Client: Which surface of the target does this binder cover? The target is a transcriptional regulator from Pseudomonadota, and the binder is a minibinder of 65 residues.
Target sequence: MSSNRRPFAETHPHLIGFSDFLDDFNKETERGAALAAAAMIDDQLGKVIEAFLIPNKGSQALLNGFNAPLGSFSARIAAAFGLGLISEAEYRECELIRKVRNEFAHQIKVSFATEKVVGLCAQLQLGIKPYADVEVSTRAQFTTAVVSVILNLTNRPHYVGQRRLQVFEWKI
Starting binder sequence: MDVHEFLLREVESHAERFKNDPFKDEESKIQLLEIFRFFYDYFKENGASPEILSELKKVIEEFER

Here is the predicted structure of the unmutated complex.
């Protein structure tokens, strides 16, 4: 009897980054979790944009490779929002998540107790928020917001693909 | 509601929406399933109650069918 699987990543090698994200996020410290969450959303935004763009050399060059103009998290957030592929609420949430990732990426001493991280996470809107009788840690605010964004974006490529761009008929 | 209950309700909501999604396919089902399994492991490692873990596991098993 075969062991448990990571079968999708093995049969769909273009999704190896997704499989790696799941493994890393499950095992990580606070820094690792913040970096992994941002990487997962970054990758998923790439899939959303790719599903909308015409599948050609141009769209591949925009998204993949060393100097891809839409290869970074910030560029993908902006492009997805500007193209109407994510809502304003999703855009604002992704921007906050990116800023938290930047704090964890650029600071030697950082945690979900760090004042700037606490302040960024307090602005998150798509996860659980503290109120009267429920104590919600900063990490929980971040984690639930990330979960909500990931779940919203999982099927987004299918929806945006229904309106995938077409080449205009140009007679030259 | 606590963090784990919030996340469980999000998973339940997305699983139910997927069942009725006219554009679903096997690839998107597998991706969503892997995300659900990831959150099960995350909850287990982060102190979710046995009751929440049992409910989440049930949702995942029903979704996988």
């Amino acid at each position: 009897m075969s062991s448990n699987r990571r079968p999708f990543a093995e049969t769909h090698p273009h999704l190896i980054g997704f499989s790696d994200f799941l493994d890393d996020f499950n095992k990580e410290t606070e820094r690792g979790a913040a970096l992994a969450a941002a990487a997962m959303i970054d990758d998923q935004l790439g899939k959303v944009i790719e599903a909308f763009l015409i599948p050609n050399k141009g769209s591949q060059a925009l998204l993949n490779g060393f100097n891809a103009p839409l290869g970074s998290f910030s560029a993908r957030i902006a492009a997805a929002f500007g193209l109407g592929l994510i809502s304003e609420a999703e855009y604002r949430e992704c921007e906050l998540i990116r800023k938290v990732r930047n704090e964890f990426a650029h600071q030697i001493k950082v945690s979900f107790a760090t004042e700037k991280v606490v302040g960024l996470c307090a602005q998150l809107q798509l996860g659980i928020k503290p109120y009267a009788d429920v104590e919600v840690s900063t990490r929980a605010q971040f984690t639930t917001a990330v979960v909500s964004v990931i779940l919203n974006l999982t099927n987004r490529p299918h929806y945006v693909g229904q309106r995938r761009l077409q080449v205009f008929e140009w007679k030259i | 509601m606590d963090v784990h209950e919030f996340l469980l309700r999000e998973v339940e909501s997305h699983a139910e929406r997927f069942k009725n999604d006219p554009f679903k396919d096997e690839e998107s089902k597998i991706q969503l399933l892997e995300i659900f399994r990831f959150f099960y492991d995350y909850f287990k490692e982060n102190g979710a109650s046995p009751e929440i873990l049992s409910e989440l596991k049930k949702v995942i098993e029903e979704f996988e069918r």

Consultant: It covers a mostly helical face. In the middle is a greasy patch made by the target's Leu15, Phe18, Leu22, Val147, Ile150 and Leu151. At one end lie Thr143, Thr144 and a loop carrying Gly127, Ile128 and Tyr131. At the other, the surface turns more polar, with Thr154, Tyr159 and Gln162. Target Phe8 sits on the rim. The binder's first two helices and the loop between them make nearly all the contacts. Keep in mind that the structures are computed too, and every verdict on binding is a prediction drawn from a modelled interface, not a measurement.

Client: Start with Val3Ile. Val3, in the binder's first helix, packs on target Ile128. I'm tempted to drop this variant from the panel. Would that mean missing a better binder?

Consultant: No, it is predicted to bind about the same, so the starting design stays the current lead. The pose shifts, and Ile3 now only grazes target Thr144. Binder His14 gains a hydrogen bond to target Asn152, while binder Leu7 loses its packing on Thr144. The likely reason for so little change is that one greasy side chain replaces another of similar size.

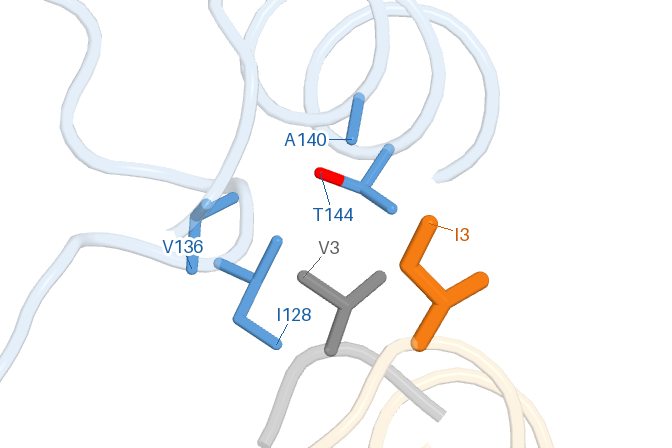
Val3Ile, with the old side chain in gray, the new one in orange and target residues Ile128, Val136, Ala140 and Thr144 in blue. Each close-up shows one of several predicted models, with close polar atoms joined by dashes; the text follows the consensus of the predictions, so the two can differ.

Client: Next is Ile35Val. Ile35, in the second helix, packs on target Phe18, Ile150, Leu151 and Thr154. Should I expect the mutation to boost binding?

Consultant: Yes, a boost is predicted, and this variant becomes the current lead. Val35 keeps Phe18 and Thr154 but gives up Ile150 and Leu151. Elsewhere, binder His14 packs on and hydrogen-bonds to target Asn152. The contacts at position 35 shrink, so they don't account for the gain.

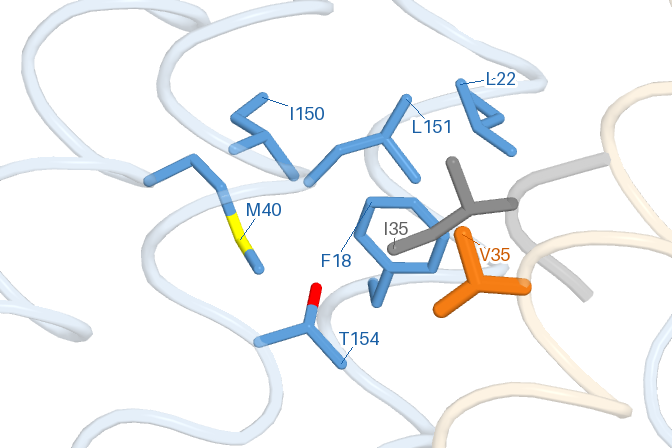
Ile35Val, with target residues Phe18, Leu22, Met40, Ile150, Leu151 and Thr154.

Client: Now Gln31Trp with Glu45Met, both in the second helix. Gln31 packs on target His14, and Glu45 only brushes target Asn26. Is this variant a stronger or weaker binder than the current lead?

Consultant: Weaker, by a large predicted margin, so the lead stands. The model no longer places the binder with any confidence, which leaves no new contacts to read. Tryptophan is much bulkier than glutamine and may not fit there, but the two mutations came together and neither can be blamed alone.

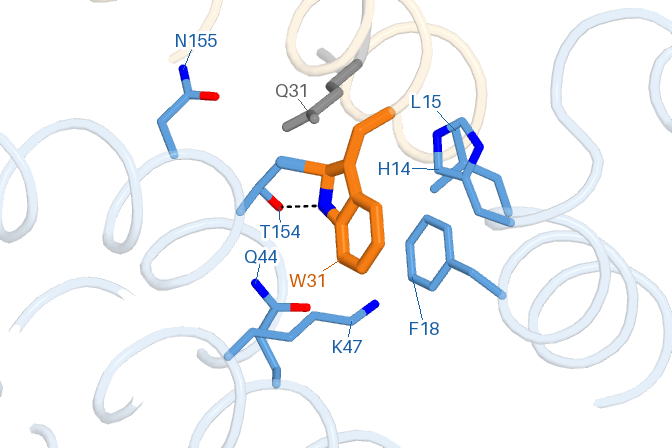
Gln31Trp, with target residues His14, Leu15, Phe18, Gln44, Lys47, Thr154 and Asn155.

Client: Consider His14Gln, Asp25Phe and Asn46Thr together. Binder His14 packs on target Leu151 and Asn152 and hydrogen-bonds to Asn152. Asp25, in the loop, packs on target His158. Asn46 hydrogen-bonds to target Asn26. If all three were made, would you call the result a stronger or weaker binder?

Consultant: Weaker, with a large predicted loss, and the lead is unchanged. Again the model settles on no reliable placement. Each mutation alters a residue that touches the target, and Asp25Phe also swaps a charge for a large aromatic ring. Any of these could matter; the result doesn't separate them.

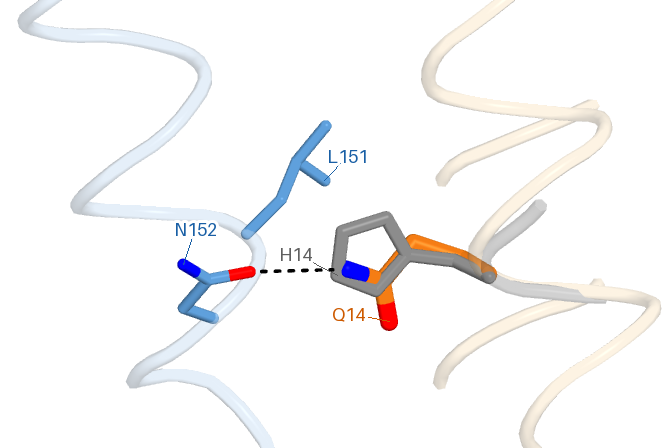
His14Gln, with target residues Leu151 and Asn152.

Client: What about Asp2His, Asp25Glu and Glu34Lys? Asp2 grazes target Ile128, Asp25 packs on target His158, and Glu34 packs on target Phe8. I could drop this variant. Would I miss a better binder?

Consultant: No, drop it; binding is predicted to decline, though not drastically. His2 still grazes Ile128 and Glu25 still packs on His158. Lys34, however, leaves Phe8 and merely skims target Leu15, and binder Asn46 loses its hydrogen bond to target Asn26. A charged lysine is a poor match for greasy neighbors, which may contribute, but the three mutations aren't separated.

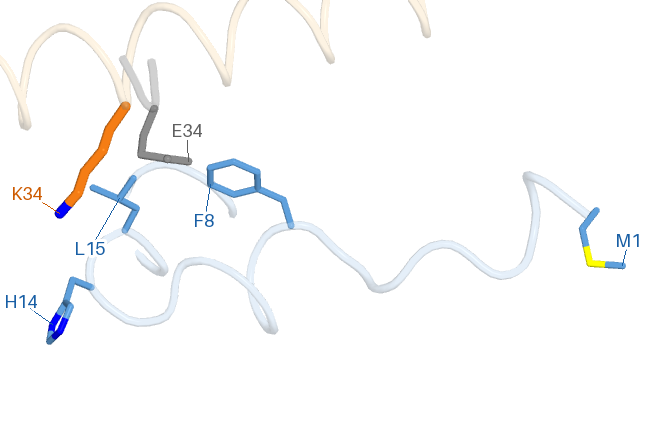
Glu34Lys, with target residues Met1, Phe8, His14 and Leu15.

Client: Then Ile30Glu with Phe39Met, both in the second helix. Ile30 packs on target His12, and Phe39 on target Val147 and Leu151. Should I expect a boost?

Consultant: Yes, a large one is predicted, and this variant becomes the current lead. Glu30 has no steady contact with the target. Met39 keeps Val147 and Leu151 and adds target Phe18. Binder Val3 also gains target Ala140, while binder Tyr42 loses target Asn26. Methionine is flexible and still greasy, which plausibly suits this patch, but the pair shares the credit.

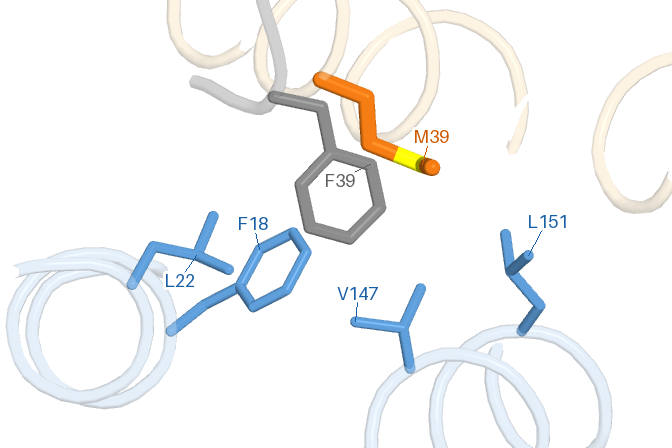
Phe39Met, with target residues Phe18, Leu22, Val147 and Leu151.

Client: Back to position 35, with Val35Leu. Val35 packs on target Phe18 and Thr154. Is this variant stronger or weaker than the current lead?

Consultant: Weaker, and the predicted drop is large; the lead stays. Leu35 keeps Phe18 and exchanges Thr154 for target Leu151, while binder Met39 loses Leu151. The larger leucine may be competing with Met39 for the same spot.

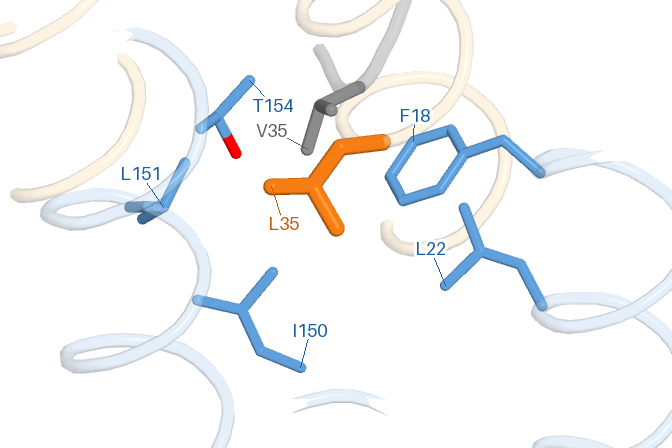
Val35Leu, with target residues Phe18, Leu22, Ile150, Leu151 and Thr154.

Client: Suppose Val35Leu is paired with Phe18Leu. Binder Phe18, in the first helix, only grazes target Asn155 and Tyr159; Val35's contacts are as before. Would the result be a stronger or weaker binder?

Consultant: Weaker, again by a wide predicted margin, so nothing is carried forward. Leu18 grazes the same two residues, and Leu35 packs on target Phe18 and Leu151. Binder Glu10 loses its hydrogen bond to target Ser148, Ser28 its packing on target His158, and Phe36 its packing on Leu151. Val35Leu already looked this poor alone, so Phe18Leu doesn't rescue it, and its own effect stays hidden.

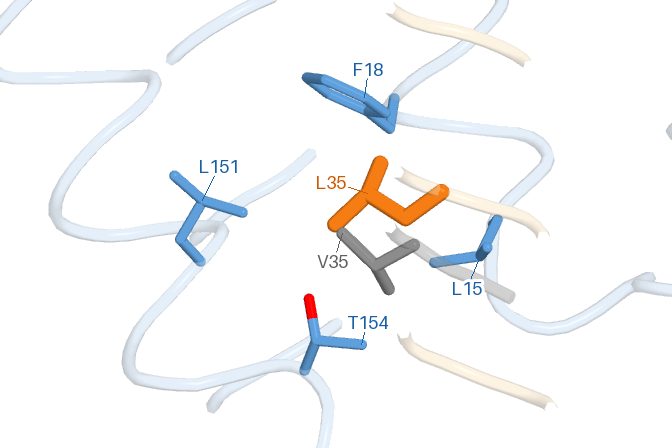
Val35Leu in the variant that also carries Phe18Leu, with target residues Leu15, Phe18, Leu151 and Thr154.

Client: Ser28Leu is next. Ser28 opens the second helix; its backbone hydrogen-bonds to target Asn155, and it packs on target His158. I'm inclined to leave this one out. Would that cost me a better binder?

Consultant: No, leave it out; a large decline is predicted and the lead holds. Leu28 keeps both contacts and adds packing on Asn155. Binder Tyr42 gains target Asn26, but Met39 loses target Phe18. More contact at position 28 comes with weaker predicted binding, and the contacts don't really explain why.

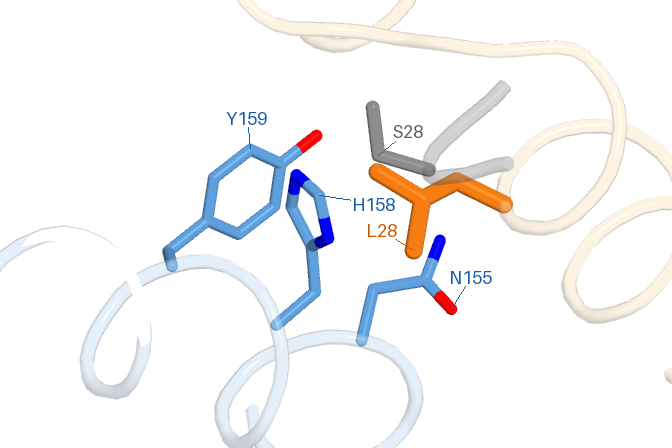
Ser28Leu, with target residues Asn155, His158 and Tyr159.

Client: Take Leu7Met with Phe23Gln. Leu7 packs on target Thr144 and Val147. Phe23, in the loop, hydrogen-bonds to target His158 through its backbone and packs on target Gln162. Should I expect a boost?

Consultant: No, expect a steep decline; the lead is unchanged. Met7 holds the same contacts as Leu7. Gln23 keeps the backbone hydrogen bond but loses the packing on Gln162, and Met39 drops target Phe18. Losing the aromatic ring at 23 is the likelier cause, though the pair wasn't split.

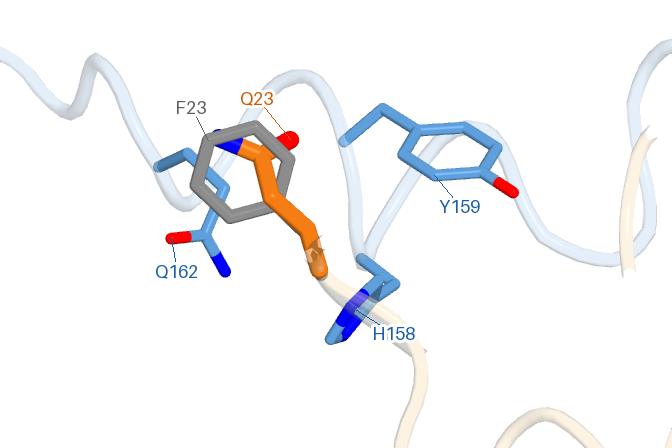
Phe23Gln, with the old binder laid onto the new pose and target residues His158, Tyr159 and Gln162.

Client: And Leu7Met, Phe23Gln and Val35Leu all together? The old residues touch what they did before: Leu7 on Thr144 and Val147, Phe23 on His158 and Gln162, Val35 on Phe18 and Thr154. Is this variant stronger or weaker than the current lead?

Consultant: Weaker, with another large predicted loss, and the lead remains. Met7 is unchanged in its contacts, but Gln23 now only skims His158, Tyr159 and Gln162, without the backbone hydrogen bond. Leu35 packs on Leu151 alone. Glu10 loses Ser148, and Met39 loses both Phe18 and Leu151. Shrinking contact in several places fits the decline, without assigning it to one mutation.

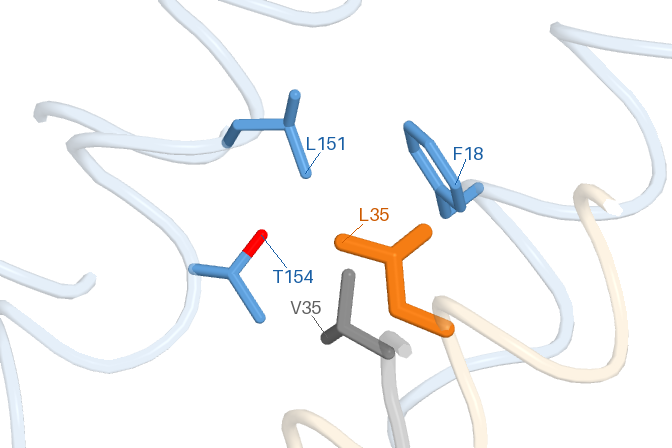
Val35Leu in the variant that also carries Leu7Met and Phe23Gln, with target residues Phe18, Leu151 and Thr154.

Client: Ser28Tyr puts an aromatic residue where Ser28 bonds to Asn155 through its backbone and packs on His158. If it were made, would the binder be stronger or weaker?

Consultant: Weaker, by a large predicted margin; Ser28 stays in the lead. Tyr28 retains both contacts and adds packing on Asn155, much as leucine does. Perhaps this background has little room for a bigger side chain, but the contacts alone don't show it.

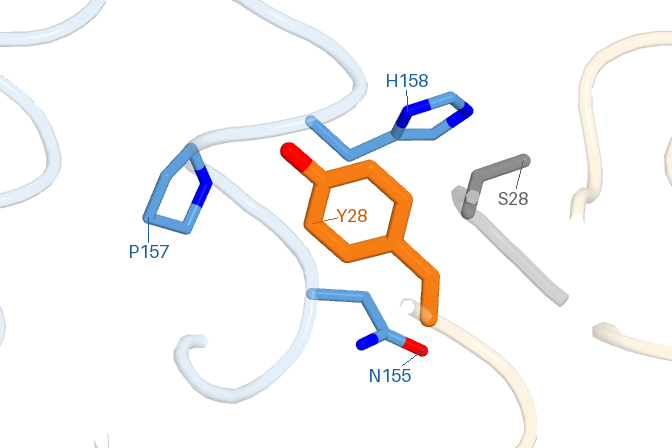
Ser28Tyr, with target residues Asn155, Pro157 and His158.

Client: Now Ser28Leu with Gln31Asn. Ser28's contacts are the same, and Gln31 only grazes target Thr154 and Asn155. Would dropping this variant mean missing a better binder?

Consultant: No, drop it; binding is predicted to decline, though less severely than with Ser28Leu alone. Asn31 hydrogen-bonds to Asn155, and Leu28 packs on Asn155, His158 and Tyr159. Binder Glu34 forms a salt bridge with target Arg5 and packs on Phe8, and Val35 reaches Leu151. Against that, Phe23 loses its backbone hydrogen bond to His158, and Met39 loses Phe18. The new hydrogen bond may be why Asn31 softens the loss.

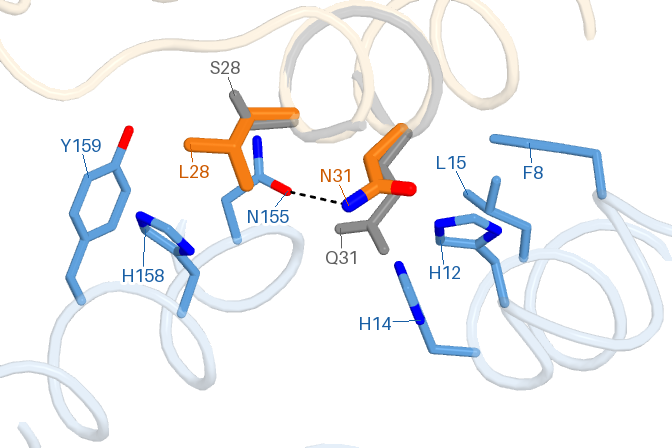
Ser28Leu and Gln31Asn, with the old binder laid onto the new pose and target residues Phe8, His12, His14, Leu15, Asn155, His158 and Tyr159.

Client: Val3Phe with Glu10Tyr, in the first helix. Val3 packs on target Ala140 and Thr144, and Glu10 hydrogen-bonds to target Ser148. Should I expect a boost?

Consultant: No, a sharp decline is predicted, and the lead stays put. The model can't place this binder reliably. Both mutations bring in large aromatic rings, which may be too bulky for this stretch, but the result doesn't say which one hurts.

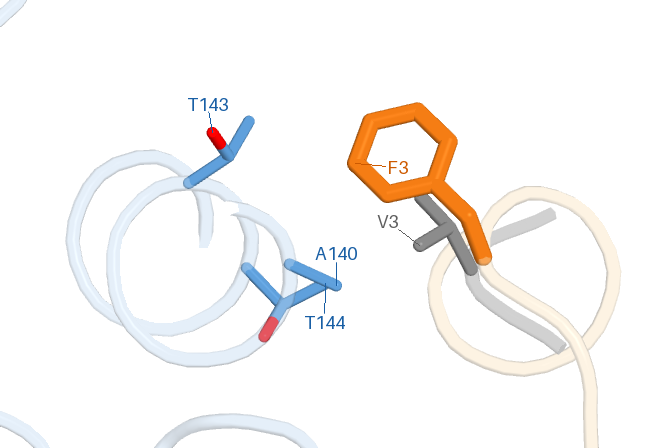
Val3Phe, with target residues Ala140, Thr143 and Thr144.

Client: Try Gln31Asn with Glu34Val. Gln31 grazes Thr154 and Asn155, and Glu34 packs on target Leu15. Is this variant stronger or weaker than the current lead?

Consultant: Stronger, by prediction, and it becomes the current lead. Asn31 hydrogen-bonds to target His14 and Asn155. Val34 packs on target Phe8, His12 and Leu15, and binder Glu30 picks up a hydrogen bond to His12. A greasy valine likely suits Phe8 and Leu15 better than a charged glutamate, though the two mutations share the gain.

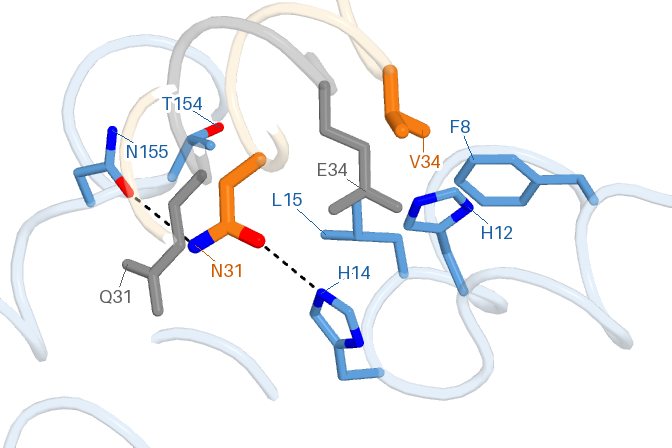
Gln31Asn and Glu34Val, with target residues Phe8, His12, His14, Leu15, Thr154 and Asn155.

Client: On that background, take Val3Glu, Ser28Leu and Val35Leu. Val3 packs on Ala140 and Thr144, Ser28 bonds to Asn155 through its backbone and packs on His158, and Val35 packs on Leu15 and Phe18. If these were made, stronger or weaker?

Consultant: Stronger, again by prediction, and this is the new current lead. Glu3 keeps Val3's contacts. Leu28 adds packing on Asn155, and Leu35 now spans Leu15, Phe18, Leu151 and Thr154. There are costs: Glu30 loses His12, Leu32 loses Thr154, and Glu45 sits near target Asp23, a like charge. Leu28 and Leu35 each looked poor alone earlier, so their value seems to depend on the surrounding residues. Which of the three helps is unresolved.

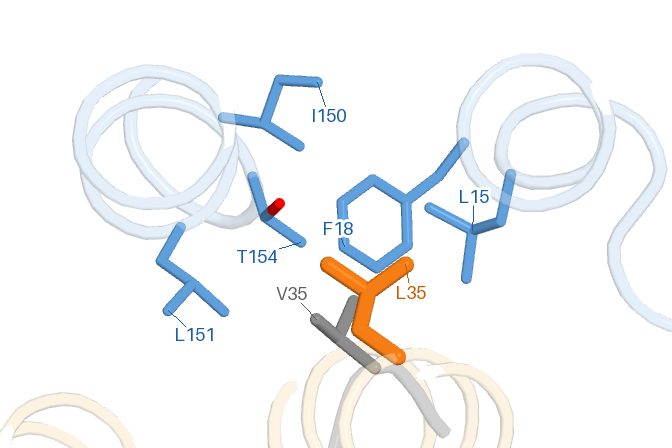
Val35Leu in the variant that also carries Val3Glu and Ser28Leu, with target residues Leu15, Phe18, Ile150, Leu151 and Thr154.

Client: Then Phe6Ser with Phe23Tyr. Phe6 packs on target Gly127, Ile128 and Thr144; Phe23 bonds to His158 through its backbone and packs on Gln162. Could I drop this variant without missing a better binder?

Consultant: Yes, drop it; binding is predicted to fall sharply. The pose is different, and Ser6 touches only Ile128. Tyr23 packs on His158 and Tyr159, with its backbone now bonded to Tyr159, but no longer packs on Gln162. Serine is probably too small and polar to replace Phe6, though Phe23Tyr may share the blame.

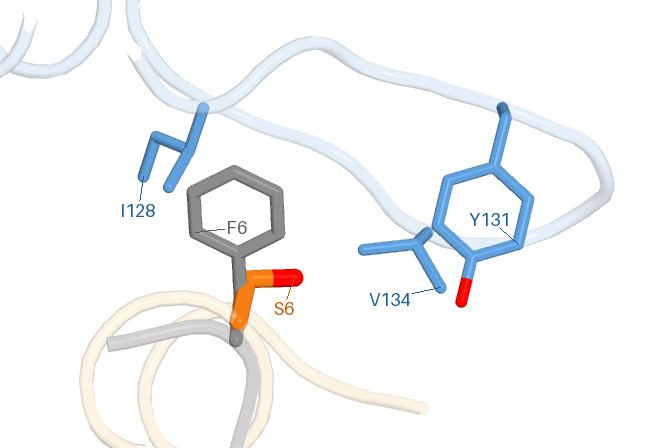
Phe6Ser, with the old binder laid onto the new pose and target residues Ile128, Tyr131 and Val134.

Client: So which design is the best overall?

Consultant: The one carrying Val3Glu, Ser28Leu, Ile30Glu, Gln31Asn, Glu34Val, Ile35Leu and Phe39Met relative to the start. It is predicted to bind far better than the starting design.
Final binder sequence: MDEHEFLLREVESHAERFKNDPFKDEELKENLLVLFRFMYDYFKENGASPEILSELKKVIEEFER

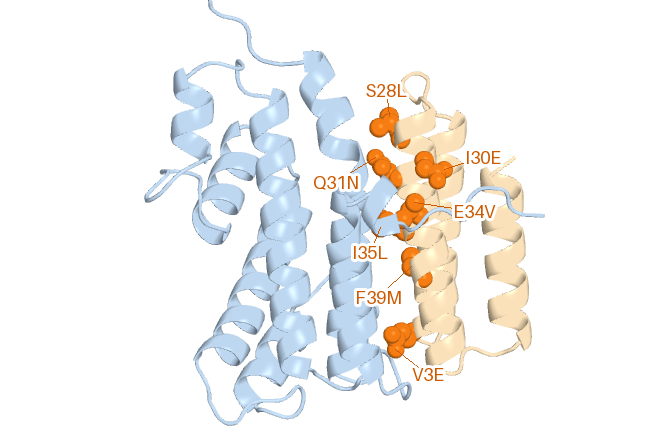
The whole final complex, with the target in pale blue, the binder in pale orange and the side chains that differ from the start as orange spheres.

Client: What does this target want from a binder?

Consultant: The predictions favor greasy side chains over the central patch. Positions 34, 35 and 39 carry much of it, as valine, leucine and methionine in the final design, facing target Phe8, Leu15, Phe18, Val147 and Leu151. Size at 35 depends on context: valine beats isoleucine early on, and leucine pays off only in the last combination.

At the loop end, keep Phe6 against Gly127 and Ile128, and Leu7 against Thr144 and Val147. Keep Phe23 beside His158 and Gln162; both replacements came with large predicted losses, though always alongside other mutations.

The polar edge favors side chains that can hydrogen-bond: Asn31 to target His14 and Asn155, and binder His14 to target Asn152. Glu10 to Ser148 and Asn46 to Asn26 look worth keeping too.

Be wary of bulky aromatics at 3, 28 and 31, and of lysine at 34; only tyrosine at 28 was tried alone. Position 3 tolerates isoleucine, and glutamate within a winning set. Leucine at 28 should be judged with its partners, since it looks poor alone. Glutamate at 30 came with a large gain but shares it with Met39. Finally, Glu45 near target Asp23 is a possible weak spot that remains unresolved.